# Minibinder mutations at the Rpl7ae interface

The target was Rpl7ae from Enterocytozoonidae.

Target sequence: MEQREILSEKKSAVLFKLIGEYHNSKNIKKGINETIKAIKDGSALCVVLANDSVPMCLTDSITLLCEQQGTSYVYVQSKDSLGKACKLPLDTISVAIVEKKNEDNTRLNKDFSEFL

Starting binder sequence: NKLRKLSSPKRIEFFIPIFDLAEAIAESNNEALEKLYLKLLKAIREADSKTVEKYMSEFKKFLYRNGGLSEKERRNYQEIFEILLKIVKEFENQ

The predicted pose of the binder on its target:
């Protein structure tokens, strides 16, 4: 099995700040089912996955979808930290950062081109 | 690096049913079954149709034993596996 590339602590902190902002602007989808929908309909700019998710089969299946759709994905170390970044009371194993077709996505795309 | 839409939307629809299997495995709390699933995913990514077929056969034996699944559920999983194997063979030939 190939090793996952986990974002450094520095990059993760930047990403978590962006996720907080995107939560406020409603540019994130939280959880497995919403992530799948965002990949399927092409609105997902990036999918954020927790490396400590158990069982691994769910996140590995999501990366298969990402690879097929051409959607970027990154791993962060902890589902607890990812849940906190999304302002959730519980941990989460996946979050999708999404474009909105009816809105200006210029800032969102600029932030992510630099981050990626 | 252009990371979106490397494959057609029709192709992604064929991979959606694999989540029904992944969810069932997660609910089972069966470590051996989870390891088997991860091996299946690896073989799918590598477009290794012989290995995919091997692990699908092992999954069928596990999922179909004891009559734990209805006839309709068994047919549904059989259709999912046939579609996945066809897709892997197409990738393998590229």

Every structure and every effect on binding described here came from a computational prediction, not from measurement.

## Binder helix 3 and the aromatic contacts

The first design introduced Tyr64Arg into the starting binder, which served as the template, meaning the best design so far. Tyr64, in helix 3, had no stable contact with the target. Predicted binding was essentially unchanged, and the template was kept. Arginine made no lasting contact either.

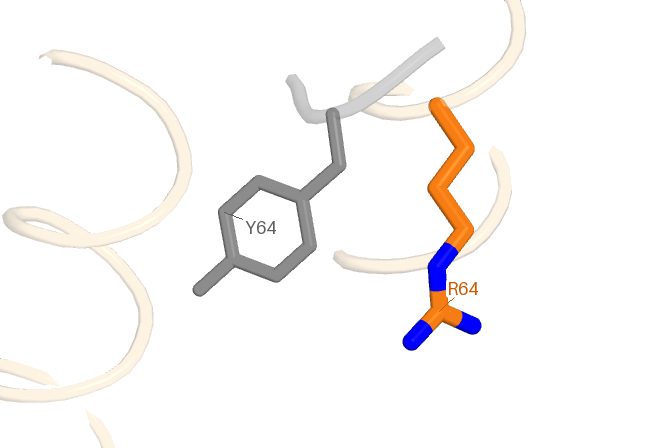
Binder mutation Tyr64Arg, with the old side chain in gray and the new one in orange; target residues, blue in these close-ups, are too distant to appear. Dashes in these pictures mark polar contacts in a single prediction; the discussion ignores those that don't recur across predictions.

Phe59Met changed another helix 3 residue that made no steady contact with the target. This design was predicted to bind much more tightly and became the template. Met59 also stayed off the target, so the contacts did not explain the gain. An indirect effect on how the binder's helices packed was one possibility.

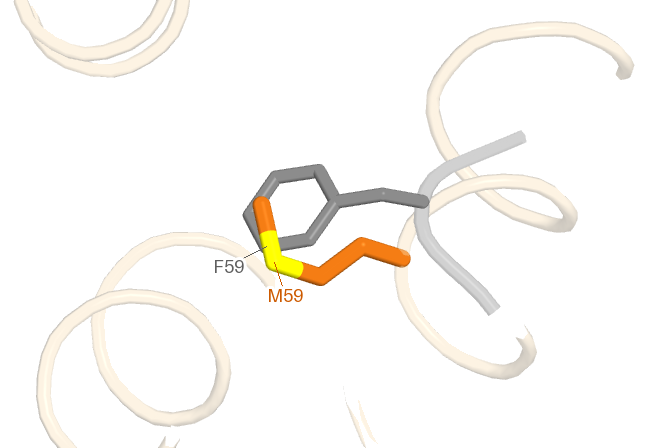
Binder mutation Phe59Met, with no target residue near enough to draw.

Tyr37Phe removed the hydroxyl from a helix 2 residue that lay against target Cys57 and hydrogen bonded to target Ser61. Predicted affinity decreased, and the mutation was dropped. Phenylalanine still reached Cys57 but could not bond to Ser61, which suggested that the hydroxyl mattered.

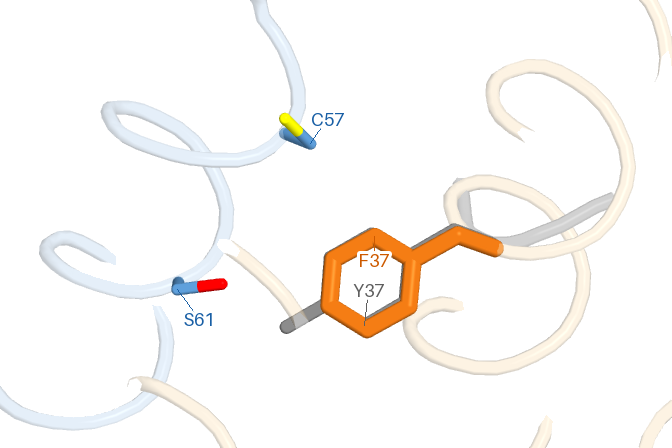
Binder mutation Tyr37Phe beside target Cys57 and Ser61.

In helix 1, Phe15Leu replaced a ring that rested on target Leu64 and Gln68. The mutation was expected neither to help nor to hurt, so Phe15 stayed. Leucine kept only the Gln68 contact, and the ring's reach to Leu64 therefore seemed dispensable.

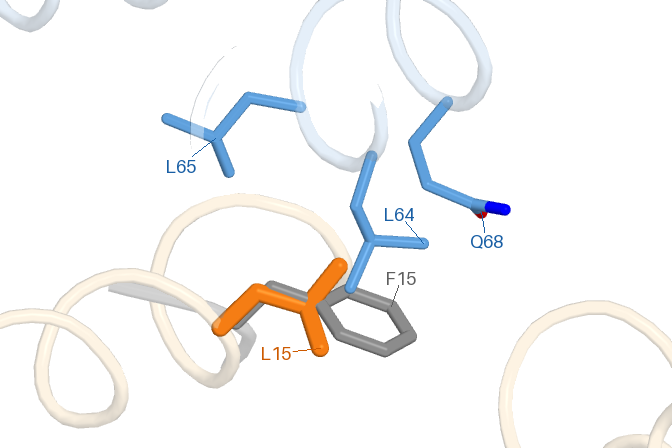
Binder mutation Phe15Leu with target Leu64, Leu65 and Gln68.

Glu23Leu altered a helix 1 residue that only grazed target Leu58. Predicted binding was weaker, and the template stood. Leucine was no better engaged with Leu58, leaving no clear explanation in the contacts.

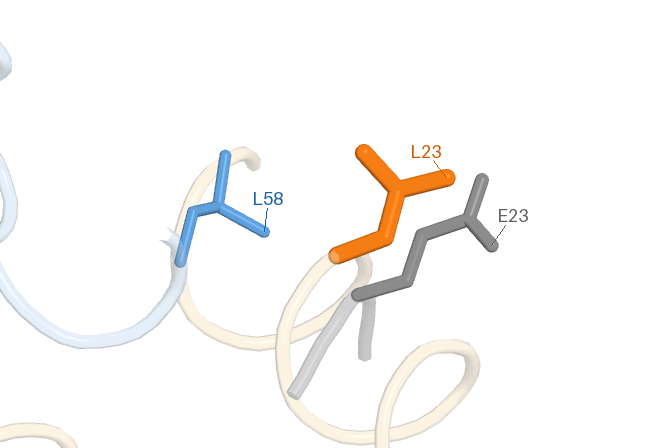
Binder mutation Glu23Leu near target Leu58.

## The N-terminal loop and the two contact helices

The next design combined Leu3Val + Ile16Asp + Pro17Ser. Leu3, in the binder's N-terminal loop, brushed target Gln68. In helix 1, Ile16 sat against target Leu65, while Pro17 had no stable contact. Predicted affinity increased, and all three mutations entered the template.

Val3 now lay on target Glu67, Asp16 formed a salt bridge with target Lys40, and Ser17 remained free of the target. Binder Arg4 and Arg11 gained hydrogen bonds to target Gln68 and Gln69, respectively. Binder Phe14 took over from Phe15 on target Leu64, and binder Ile12 left target Leu65 and Gln69. The new charge pair and the removal of a helix-distorting proline may both have helped, but their effects could not be separated.

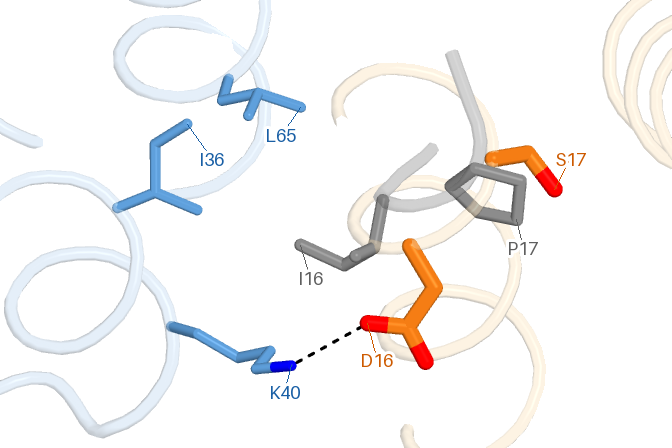
Binder mutations Ile16Asp and Pro17Ser with target Ile36, Lys40 and Leu65.

Ala22Glu + Ala26Gly + Leu38Gln spanned helices 1 and 2. Ala22 lightly touched target Cys57, Leu58 and Ser61; Ala26 fitted against target Pro55 and Leu58; and Leu38 covered target Met56, Cys57 and Asp60. The combination was expected to hurt badly and was discarded.

Glu22 reached target Ile32, Ile36 and Leu58 and hydrogen bonded to Ser61, while Gly26 retained just a glancing contact with Leu58. Gln38 kept Cys57 and hydrogen bonded to Asp60. Binder Ile18 also came away from target Ser61 and Leu64. A charge among hydrophobic residues and the lost nonpolar packing plausibly outweighed the new hydrogen bonds, though no single mutation could be blamed.

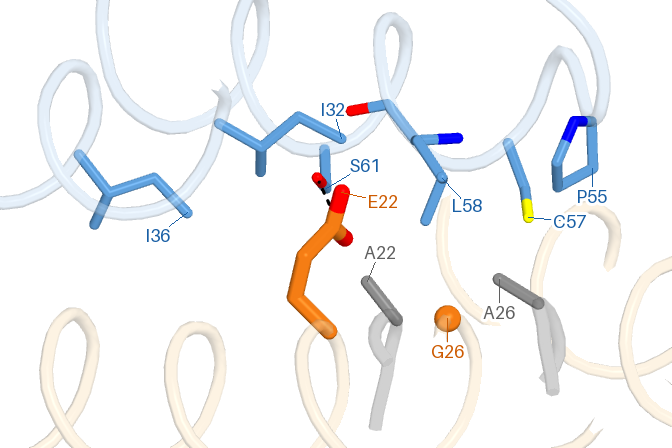
Binder mutations Ala22Glu and Ala26Gly with target Ile32, Ile36, Pro55, Cys57, Leu58 and Ser61.

Lys42Arg exchanged one positive side chain for another at a helix 2 position with no regular target contact. Predicted affinity held level, and Lys42 was retained. Arginine found no partner on the target either.

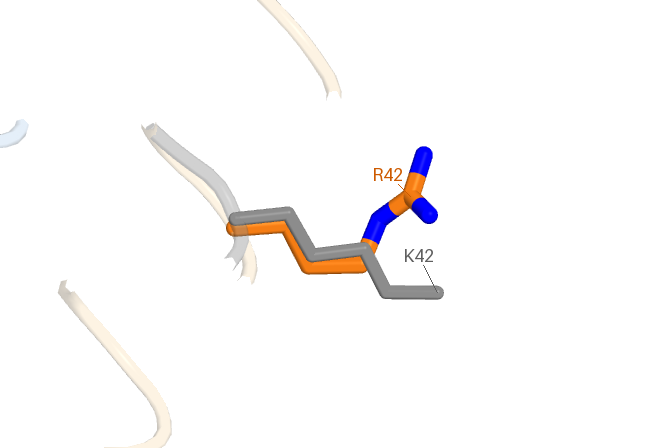
Binder mutation Lys42Arg, with no target residue in drawing range.

Another design carried Asp16Tyr + Ala22Lys + Arg45His. Asp16 paired with target Lys40, and Ala22 skimmed target Cys57, Leu58 and Ser61. Arg45, in helix 2, formed a salt bridge with target Glu67, hydrogen bonded to Thr63 and the Asp60 backbone, and leaned on Leu64. Predicted binding was far weaker, so the template remained. The complex could not be modelled with confidence, and the new contacts were unknown. Removing two salt bridges or crowding position 22 could each have contributed.

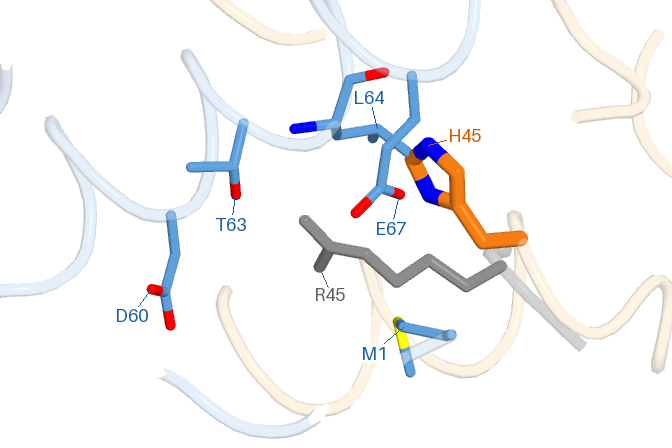
Binder mutation Arg45His, overlaid on the template's pose, with target Asp60, Thr63, Leu64 and Glu67.

Val3Thr added a hydroxyl to the loop residue resting on target Glu67. The design was predicted to bind about as tightly as the template and was not adopted. Threonine held no steady contact, implying that the one made by valine counted for little.

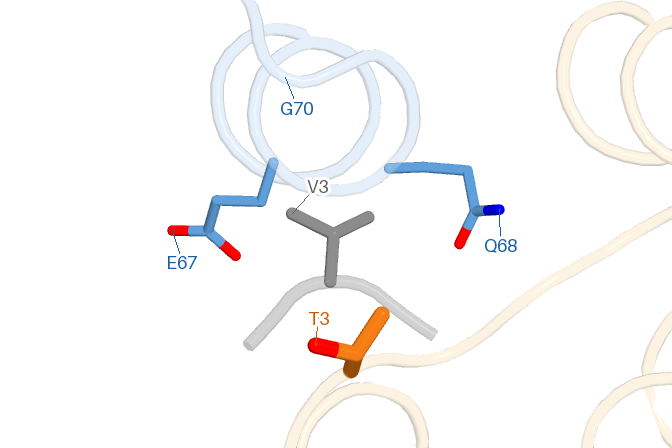
Binder mutation Val3Thr near target Glu67, Gln68 and Gly70.

Phe19Met replaced a helix 1 ring that, in this template, contacted target Ile32 and Ile36. Predicted binding was stronger, and this design became the template. Methionine nestled among target Ile36, Ser61, Ile62 and Leu65, probably because a flexible chain fitted this mostly hydrophobic site better than a rigid ring. Other contacts shifted too: binder Ile12, Phe15 and Leu41 gained target Lys40, Gln69 and Ser61, respectively, while binder Phe14, Phe15 and Ile44 lost target Leu65, Ile39 and Leu64.

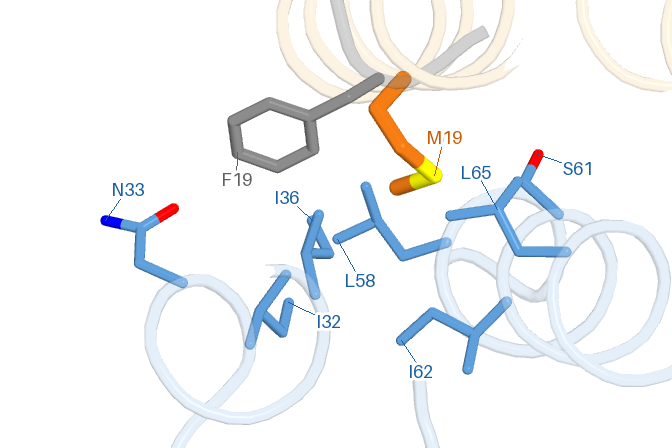
Binder mutation Phe19Met among target Ile32, Ile36, Ser61, Ile62 and Leu65.

## The target's Asp60 to Gln69 helix face and the interface rim

Arg45Ile changed the binder residue that now formed salt bridges with both target Asp60 and Glu67, alongside its hydrogen bonds and its contact with target Leu64. The mutation was expected to hurt and was not kept. Isoleucine touched only target Met1 and Leu64, and binder Leu41 slipped off target Ser61. Nonpolar contact apparently could not replace a positive, hydrogen-bonding group between two acids.

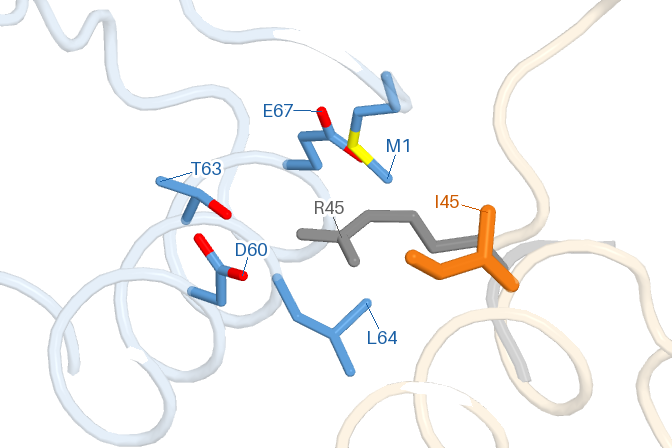
Binder mutation Arg45Ile with target Met1, Asp60, Thr63, Leu64 and Glu67.

Phe15Tyr + Ile18Gln + Ala26Glu made three helix 1 positions more polar. Phe15 contacted target Lys40, Leu65, Gln68 and Gln69; Ile18 lay across target Ser61, Leu64 and Leu65; and Ala26 met target Pro55 and Leu58. Predicted affinity decreased sharply, and the design was set aside. No reliable binding geometry emerged. Polar groups were probably costly against this largely nonpolar surface, but the share of each mutation was unknown.

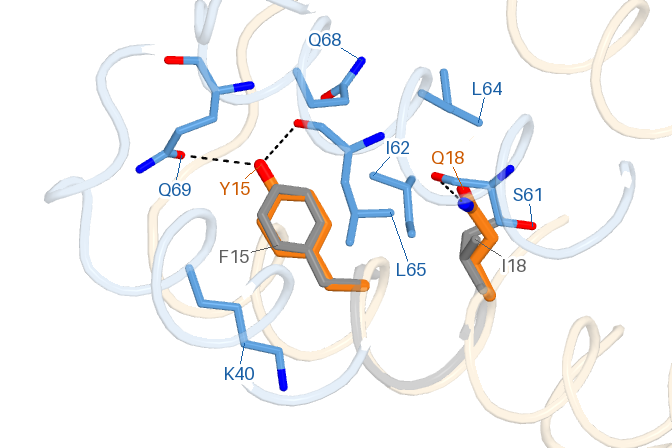
Binder mutations Phe15Tyr and Ile18Gln with target Lys40, Ser61, Leu64, Leu65, Gln68 and Gln69.

Leu41Glu put a charge in helix 2, where leucine had rested on target Asp60 and Ser61. The design was predicted to bind more weakly, so leucine stayed. Glutamate hydrogen bonded to Ser61 but sat close to the negative charge of Asp60, and the repulsion likely cost more than the bonds returned.

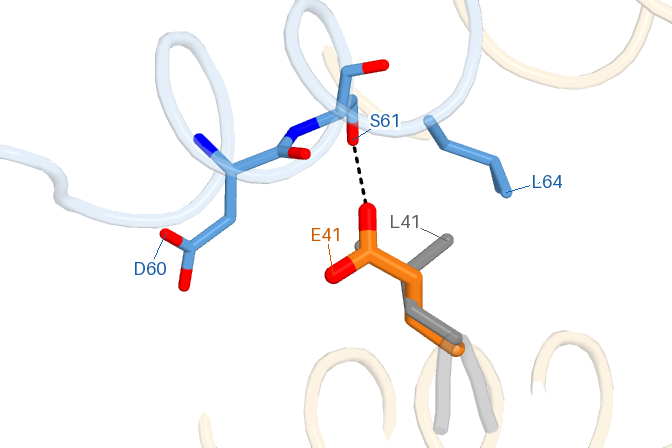
Binder mutation Leu41Glu beside target Asp60, Ser61 and Leu64.

Leu6Asn replaced a loop residue that lay on target Gln68. Predicted binding hardly changed, and the template was retained. Asn6 moved to target Asp41, and binder Arg4 traded its hydrogen bond to target Gln68 for bonds to the backbone of target Gly42 and Ala44. The loop seemed able to adopt either arrangement at similar cost.

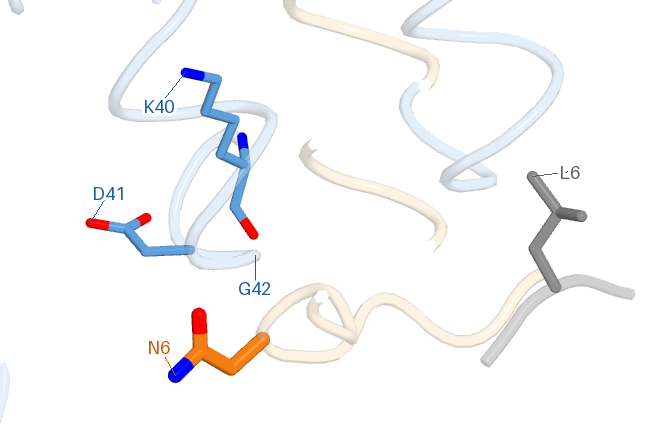
Binder mutation Leu6Asn, with the template overlaid on the new pose, near target Lys40, Asp41 and Gly42.

Lys35Val changed a helix 2 residue with no persistent target contact. The expected effect on binding was negligible, and the mutation was not carried forward. Valine likewise stayed out of the interface.

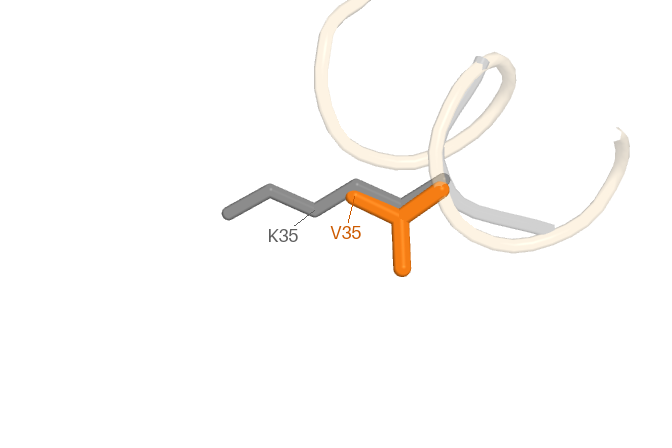
Binder mutation Lys35Val, with no target residue close enough to show.

## The whole interface

The best design carried Leu3Val + Ile16Asp + Pro17Ser + Phe19Met + Phe59Met. It was predicted to bind much more tightly than the starting binder, with a confidently modelled interface.

Final binder sequence: NKVRKLSSPKRIEFFDSIMDLAEAIAESNNEALEKLYLKLLKAIREADSKTVEKYMSEMKKFLYRNGGLSEKERRNYQEIFEILLKIVKEFENQ

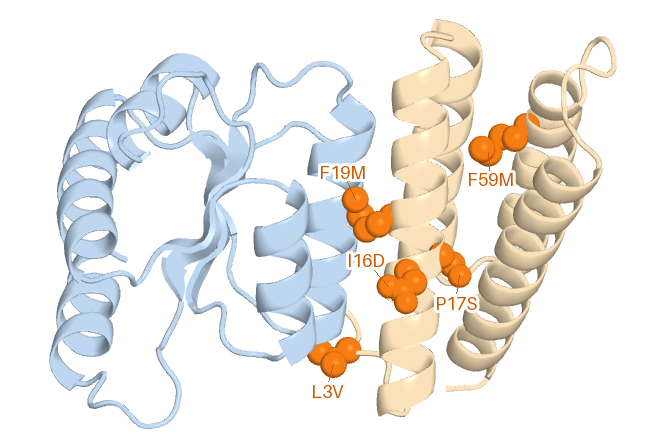
The final complex, with the target in pale blue, the binder in pale orange and side chains that differ from the start as orange spheres.

The predictions favored a nonpolar face on binder helix 1: flexible Met19 against target Ile36, Ile62 and Leu65, with Phe14, Phe15 and Ile18 covering the region from target Ser61 to Gln69. Small alanines at binder positions 22 and 26 appeared to suit the surface near target Leu58, and Asp16 complemented target Lys40, although none of these three was tested alone.

On binder helix 2, the predictions favored the Tyr37 hydroxyl for target Ser61, uncharged Leu41 beside target Asp60, and positive Arg45 between target Asp60 and Glu67. Binder Glu34 and Leu38 completed the contacts around target Cys57. Met59 was preferred to phenylalanine despite making no steady contact, whereas single changes at binder positions 3, 6, 35, 42 and 64 mattered little.

The predictions argued against placing an acid next to target Asp60, removing the polar groups of binder Tyr37 or Arg45, putting leucine at binder position 23, and adding several polar or charged residues to the binder's hydrophobic contact face at once.